# Fitting a minibinder to the copper chaperone PCu(A)C

Let's begin with a methionine. It sits on a methionine-rich pair of strands in our target, the copper chaperone PCu(A)C from Alcanivorax hongdengensis, and offers a partner both a greasy side chain and a backbone to pair with. Every structure and every change in binding we'll discuss is computed, not measured.

Here is the target: MVLLMLAGPGMAQVVIERPWVRAAPPVASSLAAYMTLTNTGSTTAHITGATSPLAGQLHFHRMVGQPDGTMGMQALQAIELAPGDSVTLKPGGMHLMLTRLNRVPAAGDQIRICLRISQAEPVCTLFPVQRNGPGNP

And here is our 90-residue starting binder: MFDEDKDYTLEEMLEKLKEILEKEEVTEEDVKDVAIILMQLISAMGPDAFPPPEFKSLTNPKEVEKNLKNKKAKKKMLDIIIEFLENQIK

A model of the two together, with the target as the first chain:
Amino acid sequence: MVLLMLAGPGMAQVVIERPWVRAAPPVASSLAAYMTLTNTGSTTAHITGATSPLAGQLHFHRMVGQPDGTMGMQALQAIELAPGDSVTLKPGGMHLMLTRLNRVPAAGDQIRICLRISQAEPVCTLFPVQRNGPGNP
Amino acid sequence: MFDEDKDYTLEEMLEKLKEILEKEEVTEEDVKDVAIILMQLISAMGPDAFPPPEFKSLTNPKEVEKNLKNKKAKKKMLDIIIEFLENQIK
Repeated sequence: MVLLMLAGPGMAQVVIERPWVRAAPPVASSLAAYMTLTNTGSTTAHITGATSPLAGQLHFHRMVGQPDGTMGMQALQAIELAPGDSVTLKPGGMHLMLTRLNRVPAAGDQIRICLRISQAEPVCTLFPVQRNGPGNP
Repeated sequence: MFDEDKDYTLEEMLEKLKEILEKEEVTEEDVKDVAIILMQLISAMGPDAFPPPEFKSLTNPKEVEKNLKNKKAKKKMLDIIIEFLENQIK
């Protein structure tokens, strides 16, 4: 007997693929999480944030060039995915930044991260902490 | 030659930097490869972990390119990045 636990329209239609967190030195105050997000549903997904028991604050960021010529990071308020669209968060590009860490995890640990999606249930999975990503598709 | 759309292992980054360290002349492709490596490390580690405070110039692409074109500056800069990578791989 399968217990049917359905979310409403536009429900957990965001799929998280290739999740991972780059292992950081023990002194790190932040971690970067990577993944590919795909909207397999029929309505636009509005991904507004994320949570994890490990971190007090999670924000989507992308790398940007600053007016003084240096590279910096710009916080994103949300990621919007039209039906069928994907976005890849990867080193050097867009990423999910975890700050206010309870502790710095070691390679081999797993971190639970849930994505907050407007008018839908959160989508959660375990992100392995790794020195290197799972490889290119 | 690195592709900005691909994910590279720390070992691949280390190997590339050691290769560039040993070269007499740095090519424009080498400059791009170092830029890709730095972008991936800076975004991954956050400002508190990388680059070291005394090497904030690593966030400035023009300074990085300038350093790569000077043998002494190249060695100093690449040694810092290489040491960081070796510590992460351990």

That methionine is target Met71. Binder Met39 and Pro61 rest against it, and binder Thr59 pairs with its backbone. The binder's second helix also lies across target Met63, Pro91 and Gly92, while its N-terminal region reaches target Arg22, Lys90, Asn132 and Asn136. Each round makes swaps in the binder and compares the result with the running best.

## Tyr8Gly/Leu10Met

Tyr8, in the N-terminal loop, only brushes target Arg22 and Asn132. Leu10, in helix 1, hydrogen-bonds to that asparagine through its backbone.

The bottom line is far poorer predicted binding. No reliable pose emerges. Glycine may loosen the loop, but we can't separate the two swaps.

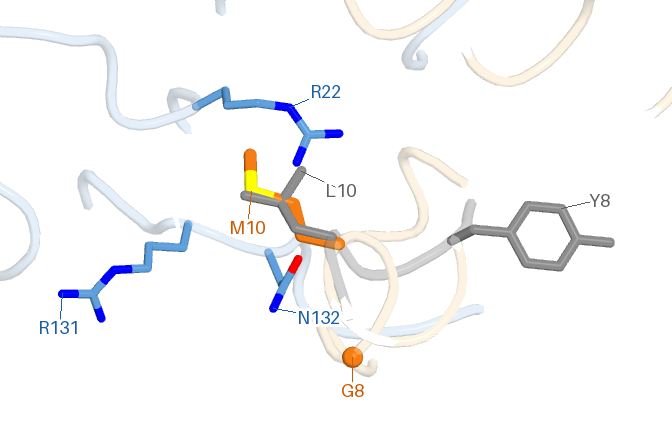
Tyr8Gly/Leu10Met laid onto the earlier pose near target Arg22, Arg131 and Asn132, with old side chains gray, new ones orange and target residues blue. In every panel, a dashed line is a polar contact in that particular model; the description keeps to bonds found in a majority of the models.

## Asp5Glu/Ser43Leu

Asp5, in the same loop, forms a salt bridge with target Lys90. Ser43, in helix 2, touches target Met63 and hydrogen-bonds to the backbone of Gly92.

For this variant, predicted binding deteriorates sharply, and its placement is uncertain. Glutamate keeps the charge, so I suspect leucine's bulk, though neither swap is tested alone.

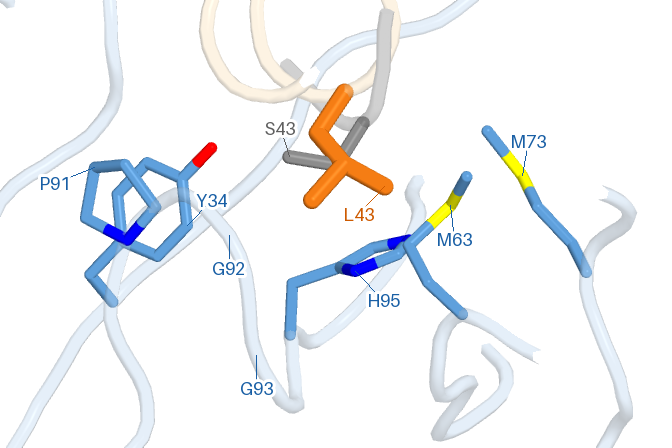
Ser43Leu beside target Met63, Gly92 and His95.

## Leu10Phe/Ile42Leu/Ser43Tyr

Leu10 has its backbone bond to target Asn132. In helix 2, Ile42 grazes target Met63, while Ser43 contacts Met63 and Gly92.

With these swaps included, the binder is expected to fall far short of the running best. There is no trustworthy pose to inspect. Either aromatic ring could be too large for its surroundings.

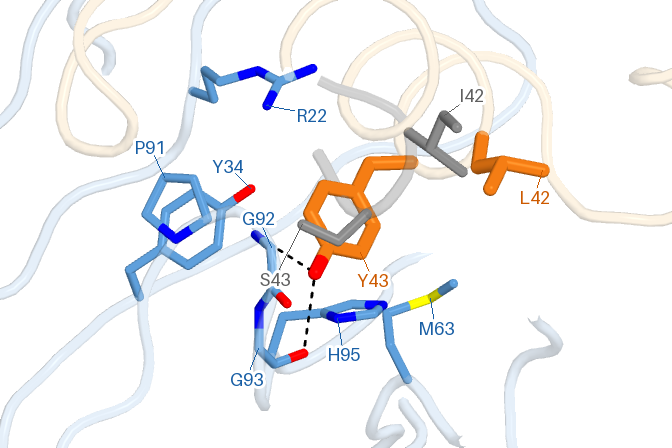
Ile42Leu and Ser43Tyr near target Tyr34, Met63 and His95.

## Glu4Gln/Tyr8Pro/Met39Val

Loop residues Glu4 and Tyr8 lightly touch the target, the first at Lys90 and the second at Arg22 and Asn132. Met39, in helix 2, nestles against target Met63, Met71 and Gly92.

Apply these, and predicted binding goes down steeply, leaving no dependable pose. Valine may be too short to reach the methionines, or proline may distort the loop.

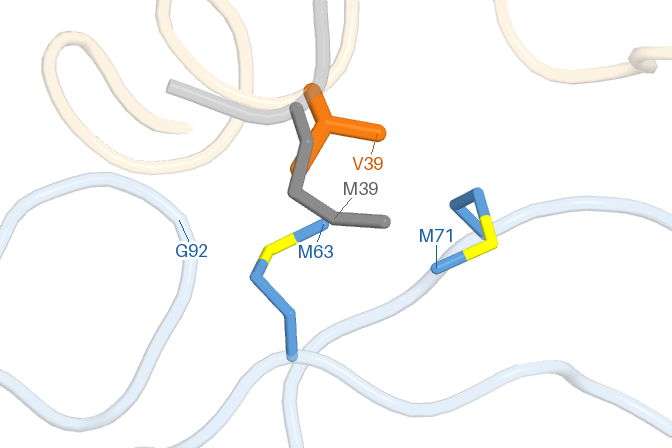
Met39Val facing target Met63, Met71 and Gly92.

## Asp5Leu/Leu10Asn

We return to Asp5, which pairs with target Lys90, and Leu10, whose backbone bonds to target Asn132.

Note that with these in place, the binder is predicted to bind far worse. The model can't settle on a pose. Leucine cannot form the salt bridge, and asparagine may destabilize the start of helix 1, so either could contribute.

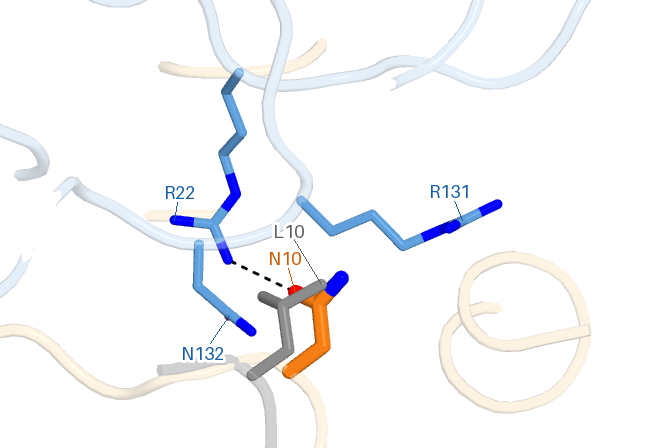
Leu10Asn near target Arg22, Arg131 and Asn132.

## Pro61Met

Pro61, in helix 3, leans on target Met71.

This substitution enhances predicted affinity, and we carry it forward. Met61 still touches Met71 and adds a backbone-to-backbone hydrogen bond with target Gly69. Its neighbors engage too: binder Asn60 bonds to the backbone of target Asp68 and rests on Gly69, and binder Lys62 bonds to the backbone of target Pro67. Proline has no amide hydrogen to donate, so replacing it likely lets this stretch pair with the target's strand edge.

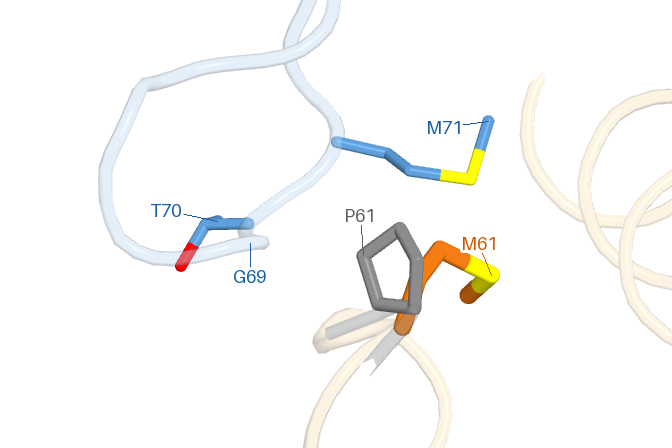
Pro61Met alongside target Gly69, Thr70 and Met71.

## Asp5Trp/Asp7Tyr

In the running best, Asp5 now only skims target Lys90. Its loop neighbor Asp7 forms a salt bridge with target Arg22, touches Pro91 and bonds through its backbone to Asn136.

The upshot is much poorer predicted binding. Trp5 gains nothing. Tyr7 lies against target Trp20 and Pro91 and bonds to the Gly133 backbone, but the Arg22 and Asn136 links disappear, as does binder Lys6's contact with Asn136. Trading two acids for bulky rings may suit this loop poorly.

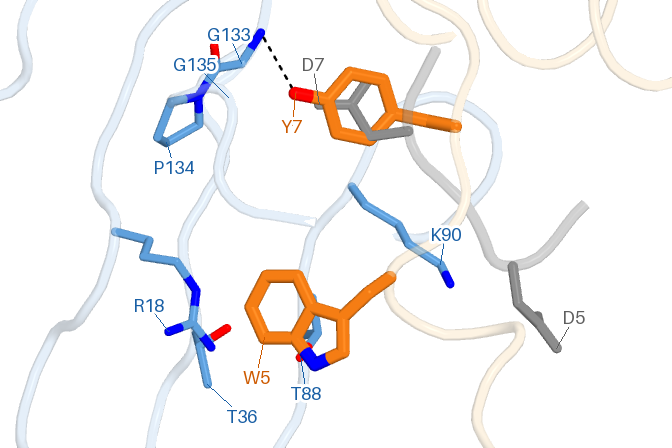
Asp5Trp/Asp7Tyr near target Arg18, Lys90 and Gly133.

## Leu10Tyr/Glu11Leu

Both of these helix 1 residues hydrogen-bond to target Asn132, Leu10 by its backbone and Glu11 by its side chain.

Here binding probably deteriorates badly, with no convincing pose computed. A leucine side chain can't replace glutamate's hydrogen bond, and tyrosine may crowd the site.

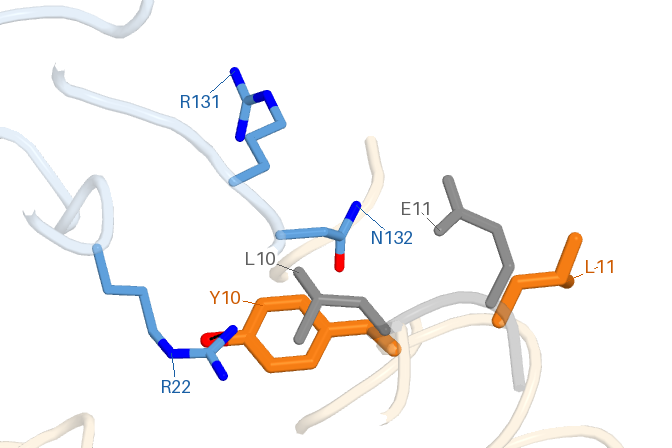
Leu10Tyr/Glu11Leu near target Arg22, Arg131 and Asn132.

## Asp48Asn/Thr59Asn

Both positions lie in loops. Asp48 touches and hydrogen-bonds to target Ser29, and Thr59 pairs backbones with target Met71.

With this pair, the binder is expected to track the running best closely, and we don't keep it. Those contacts all survive, and Asn59 adds a side-chain bond to the Met71 backbone. Apparently Ser29 accepts a neutral partner, and backbone pairing doesn't depend on threonine.

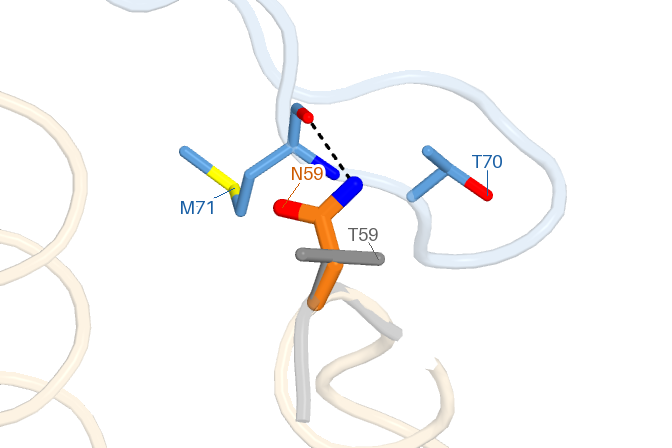
Thr59Asn beside target Thr70 and Met71.

## Gln40His/Ile89Gln

Gln40, in helix 2, rests on target Pro91. Ile89, at the end of helix 4, hardly reaches target Arg131.

Make these swaps, and computed binding drops a long way. No credible pose remains. Histidine may fit poorly against the proline, but losing a hydrophobic residue from helix 4 could also matter.

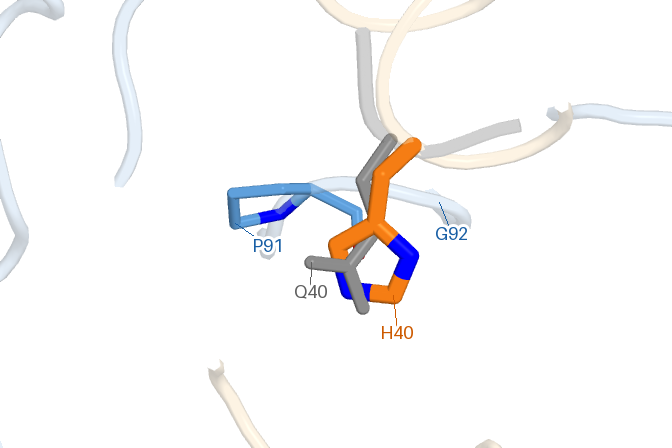
Gln40His next to target Pro91 and Gly92.

## Lys6Asn

Lys6, in the N-terminal loop, lies against target Asn136.

With asparagine there, the binder plausibly binds worse in the model. Asn6 touches the same residue, so the contacts don't explain the decline. Lysine's length or charge may help.

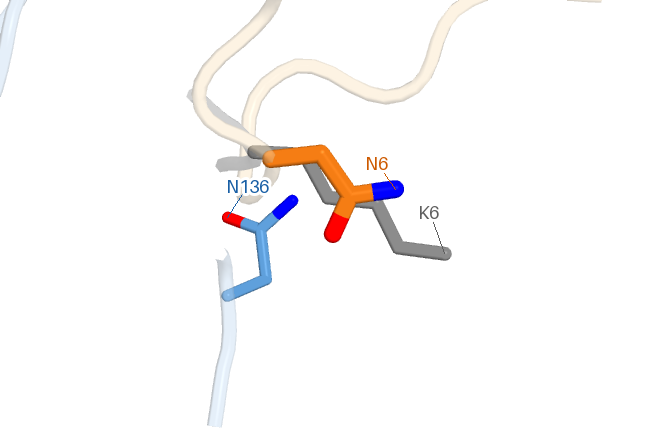
Lys6Asn beside target Asn136.

## Glu4Leu/Leu10Ile

Glu4 makes glancing contact with target Lys90, and Leu10 has its backbone bond to target Asn132.

These substitutions greatly reduce predicted affinity. Yet both contacts persist, leaving no visible cause. Perhaps the charge at position 4 matters, or isoleucine's branching near the backbone sits awkwardly in helix 1.

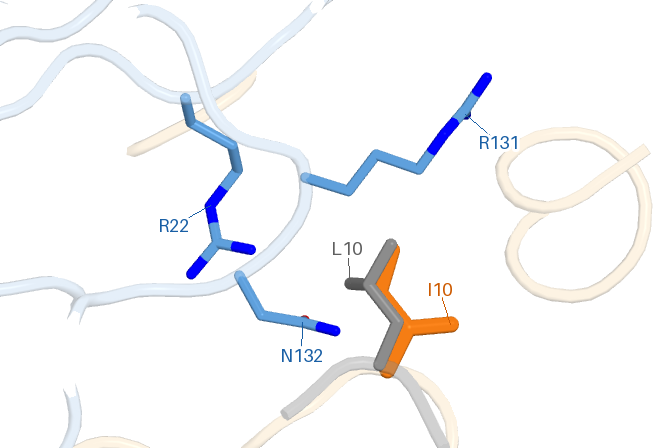
Leu10Ile near target Arg22, Arg131 and Asn132.

## Ala49Arg

Ala49, in the loop after helix 2, tucks against target Pro25 and Ala28.

The verdict is far poorer predicted binding. Arg49 keeps those contacts and reaches target Ala24, but others shift. Binder Met39 leaves target Met63 and Gly92, and binder Asp48 stops resting on Ser29, while binder residues 40, 42 and 43 pick up contacts. A long, charged chain on this small nonpolar patch probably nudges helix 2 out of position.

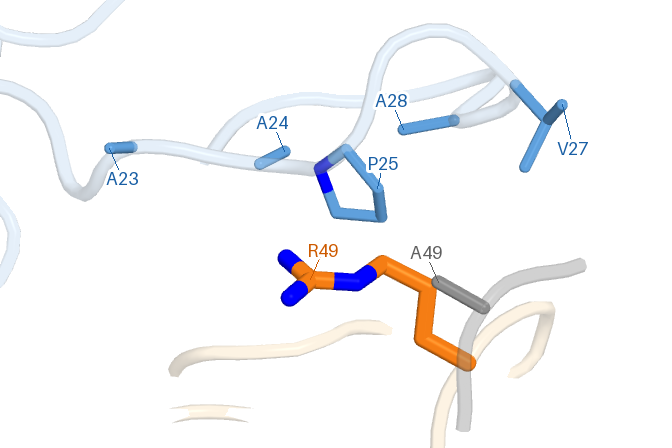
Ala49Arg against target Ala24, Pro25 and Ala28.

## Gln40Leu

Now we change Gln40 alone, where it rests on target Pro91.

For this variant, modelled binding deteriorates severely. Leu40 still touches Pro91, and binder Asp5 gains a backbone bond to target Lys90, but binder Met39 loses target Met63. These small shifts hardly explain so large a drop. Since the histidine variant also fared poorly, glutamine's slender, polar shape may suit this spot.

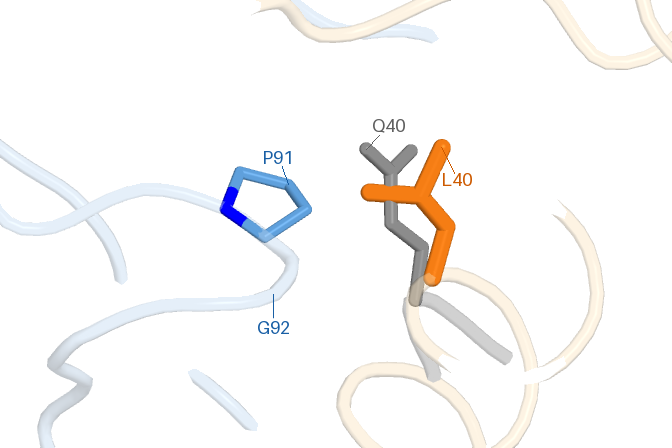
Gln40Leu next to target Pro91 and Gly92.

## Ala49Tyr/Lys62Asn/Ile89Asn

Ala49 touches target Pro25 and Ala28, and Ile89 grazes target Arg131. Lys62, in helix 3, bonds to the backbone of target Pro67 and lies along Asp68 and Gly69.

Carrying all three, the binder is predicted to trail the running best by far, and its pose is unresolved. Crowding at position 49 would echo the arginine result, though the other swaps may share responsibility.

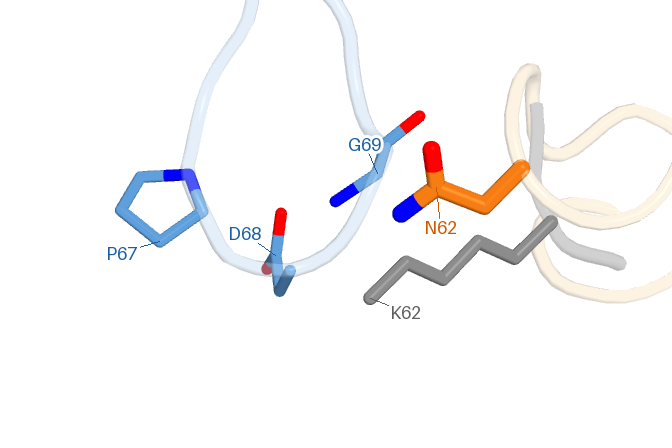
Lys62Asn near target Pro67, Asp68 and Gly69.

## Lys62Tyr

This time only Lys62 changes, where it runs along the target from Pro67 to Gly69.

With tyrosine, predicted binding stays flat, so lysine remains. Tyr62 reproduces the bond to Pro67 and the contacts with Asp68 and Gly69, and binder Ile42 now meets target Met71. Reach and a hydrogen-bond donor seem to matter more here than charge.

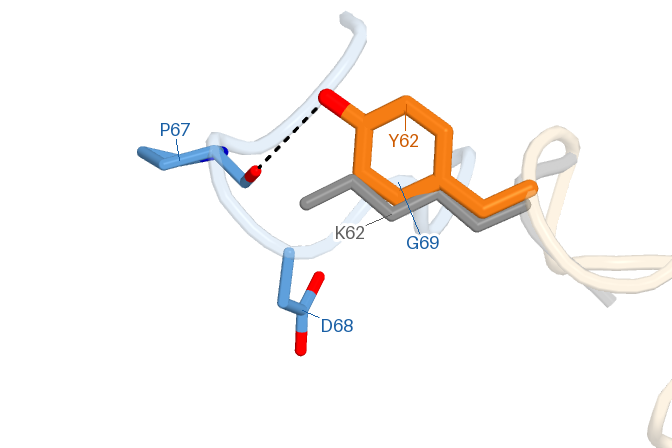
Lys62Tyr near target Pro67, Asp68 and Gly69.

## Asp7Glu/Ser43Pro/Ile89Leu

Asp7 has its salt bridge to target Arg22, plus contacts with Pro91 and Asn136. Ser43 meets target Met63 and Gly92, and Ile89 skims target Arg131.

With these in place, the binder is predicted to bind better, and all three go forward. Pro43 gives up the Gly92 bond but nestles among target Met63, Met73 and His95, its backbone bonding to Ser30. Glu7 keeps Pro91 and trades Arg22 and Asn136 for a bond to the target's Gly133 backbone. Leu89 remains peripheral, and binder Gln40's backbone gains a bond to target Arg22.

Compact proline may fit where leucine and tyrosine could not, although no swap is isolated. Clearly this design can spare the Arg22 salt bridge.

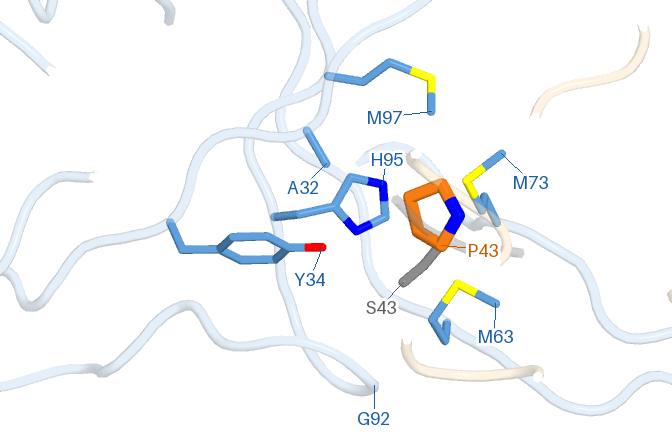
Ser43Pro among target Met63, Met73 and His95.

## Thr9Ser/Ala44Leu/Leu89Phe

Thr9, just before helix 1, touches target Asn132. Ala44, in helix 2, sits against target Arg22, and Leu89 brushes target Arg131.

Together, the substitutions reduce predicted affinity drastically. Ser9 and Leu44 keep their partners, and Phe89 settles onto Arg131. However, binder Gln40 loses its bond to target Arg22, binder Phe84 leaves target Pro25, and binder Gln88 loses its bond to target Ala23. Extra bulk at 44 or 89 may pry the binder off this stretch.

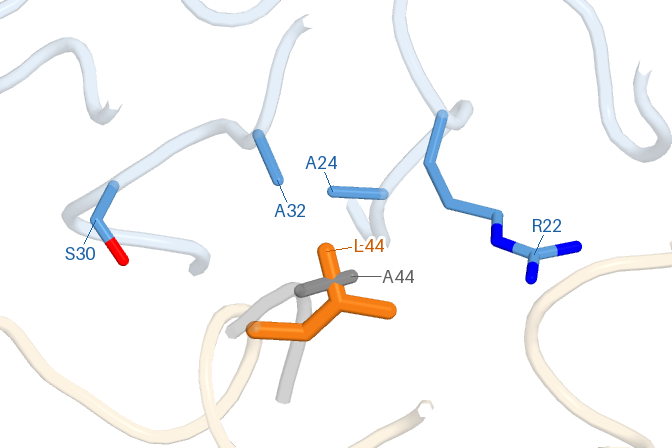
Ala44Leu near target Arg22, Ala24 and Ser30.

## Leu10Met/Ala35Glu

Leu10 now rests on target Arg131 as well as bonding to Asn132. Ala35, in helix 2, lightly touches target Met71.

The bottom line is improved predicted binding, and we keep both. Met10 retains the Asn132 bond but leaves Arg131, and Glu35 has no lasting target contact. Elsewhere, binder Glu7 bonds to target Asn136 and binder Met45 regains target Arg22, while binder Pro43 exchanges target Ser30 and His95 for Met71.

The swapped residues' own contacts don't explain the gain. Since methionine works here, Tyr8Gly becomes the likelier culprit in our first round, although the surrounding sequence differs.

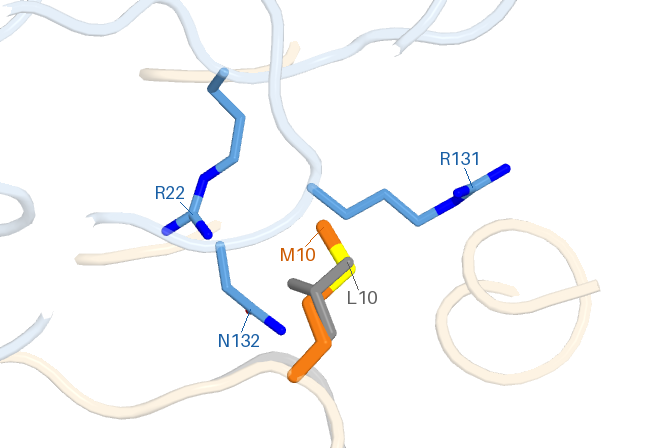
Leu10Met near target Arg22, Arg131 and Asn132.

## What this target wants

The best design overall carries Asp7Glu/Leu10Met/Ala35Glu/Ser43Pro/Pro61Met/Ile89Leu. It is predicted to bind far better than the start, with a confidently modelled interface.

Here is its sequence: MFDEDKEYTMEEMLEKLKEILEKEEVTEEDVKDVEIILMQLIPAMGPDAFPPPEFKSLTNMKEVEKNLKNKKAKKKMLDIIIEFLENQLK

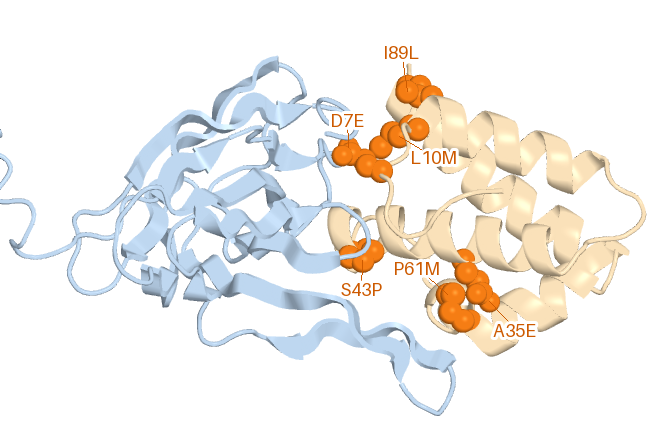
The final complex, with the target pale blue, the binder pale orange and side chains that differ from the start as orange spheres.

The predictions favor a binder whose residues 59 to 62 follow the target from Pro67 to Met71. That calls for backbone pairing at 59 and 61, with methionine preferred to proline at 61, and a long hydrogen-bond donor at 62. Binder Met39, Ile42, Pro43 and Met61 gather around target Met71 as a nonpolar cluster.

They also favor compact side chains at binder positions 43, 44 and 49, with the clearest evidence at 49, facing target Pro25 and Ala28. Binder position 40 suits glutamine against target Pro91, and 48 takes aspartate or asparagine for target Ser29. Binder Phe84 and Gln88 cover Pro25 in the final design.

Near the binder's N-terminus, the predictions favor lysine at 6 and, less certainly, acidic residues at 4, 5, 7 and 11, tyrosine at 8, and leucine or methionine at 10, whose backbone holds target Asn132. Avoid adding bulk simply to make contact: in these models, a larger side chain can touch more of the target while predicted binding falls.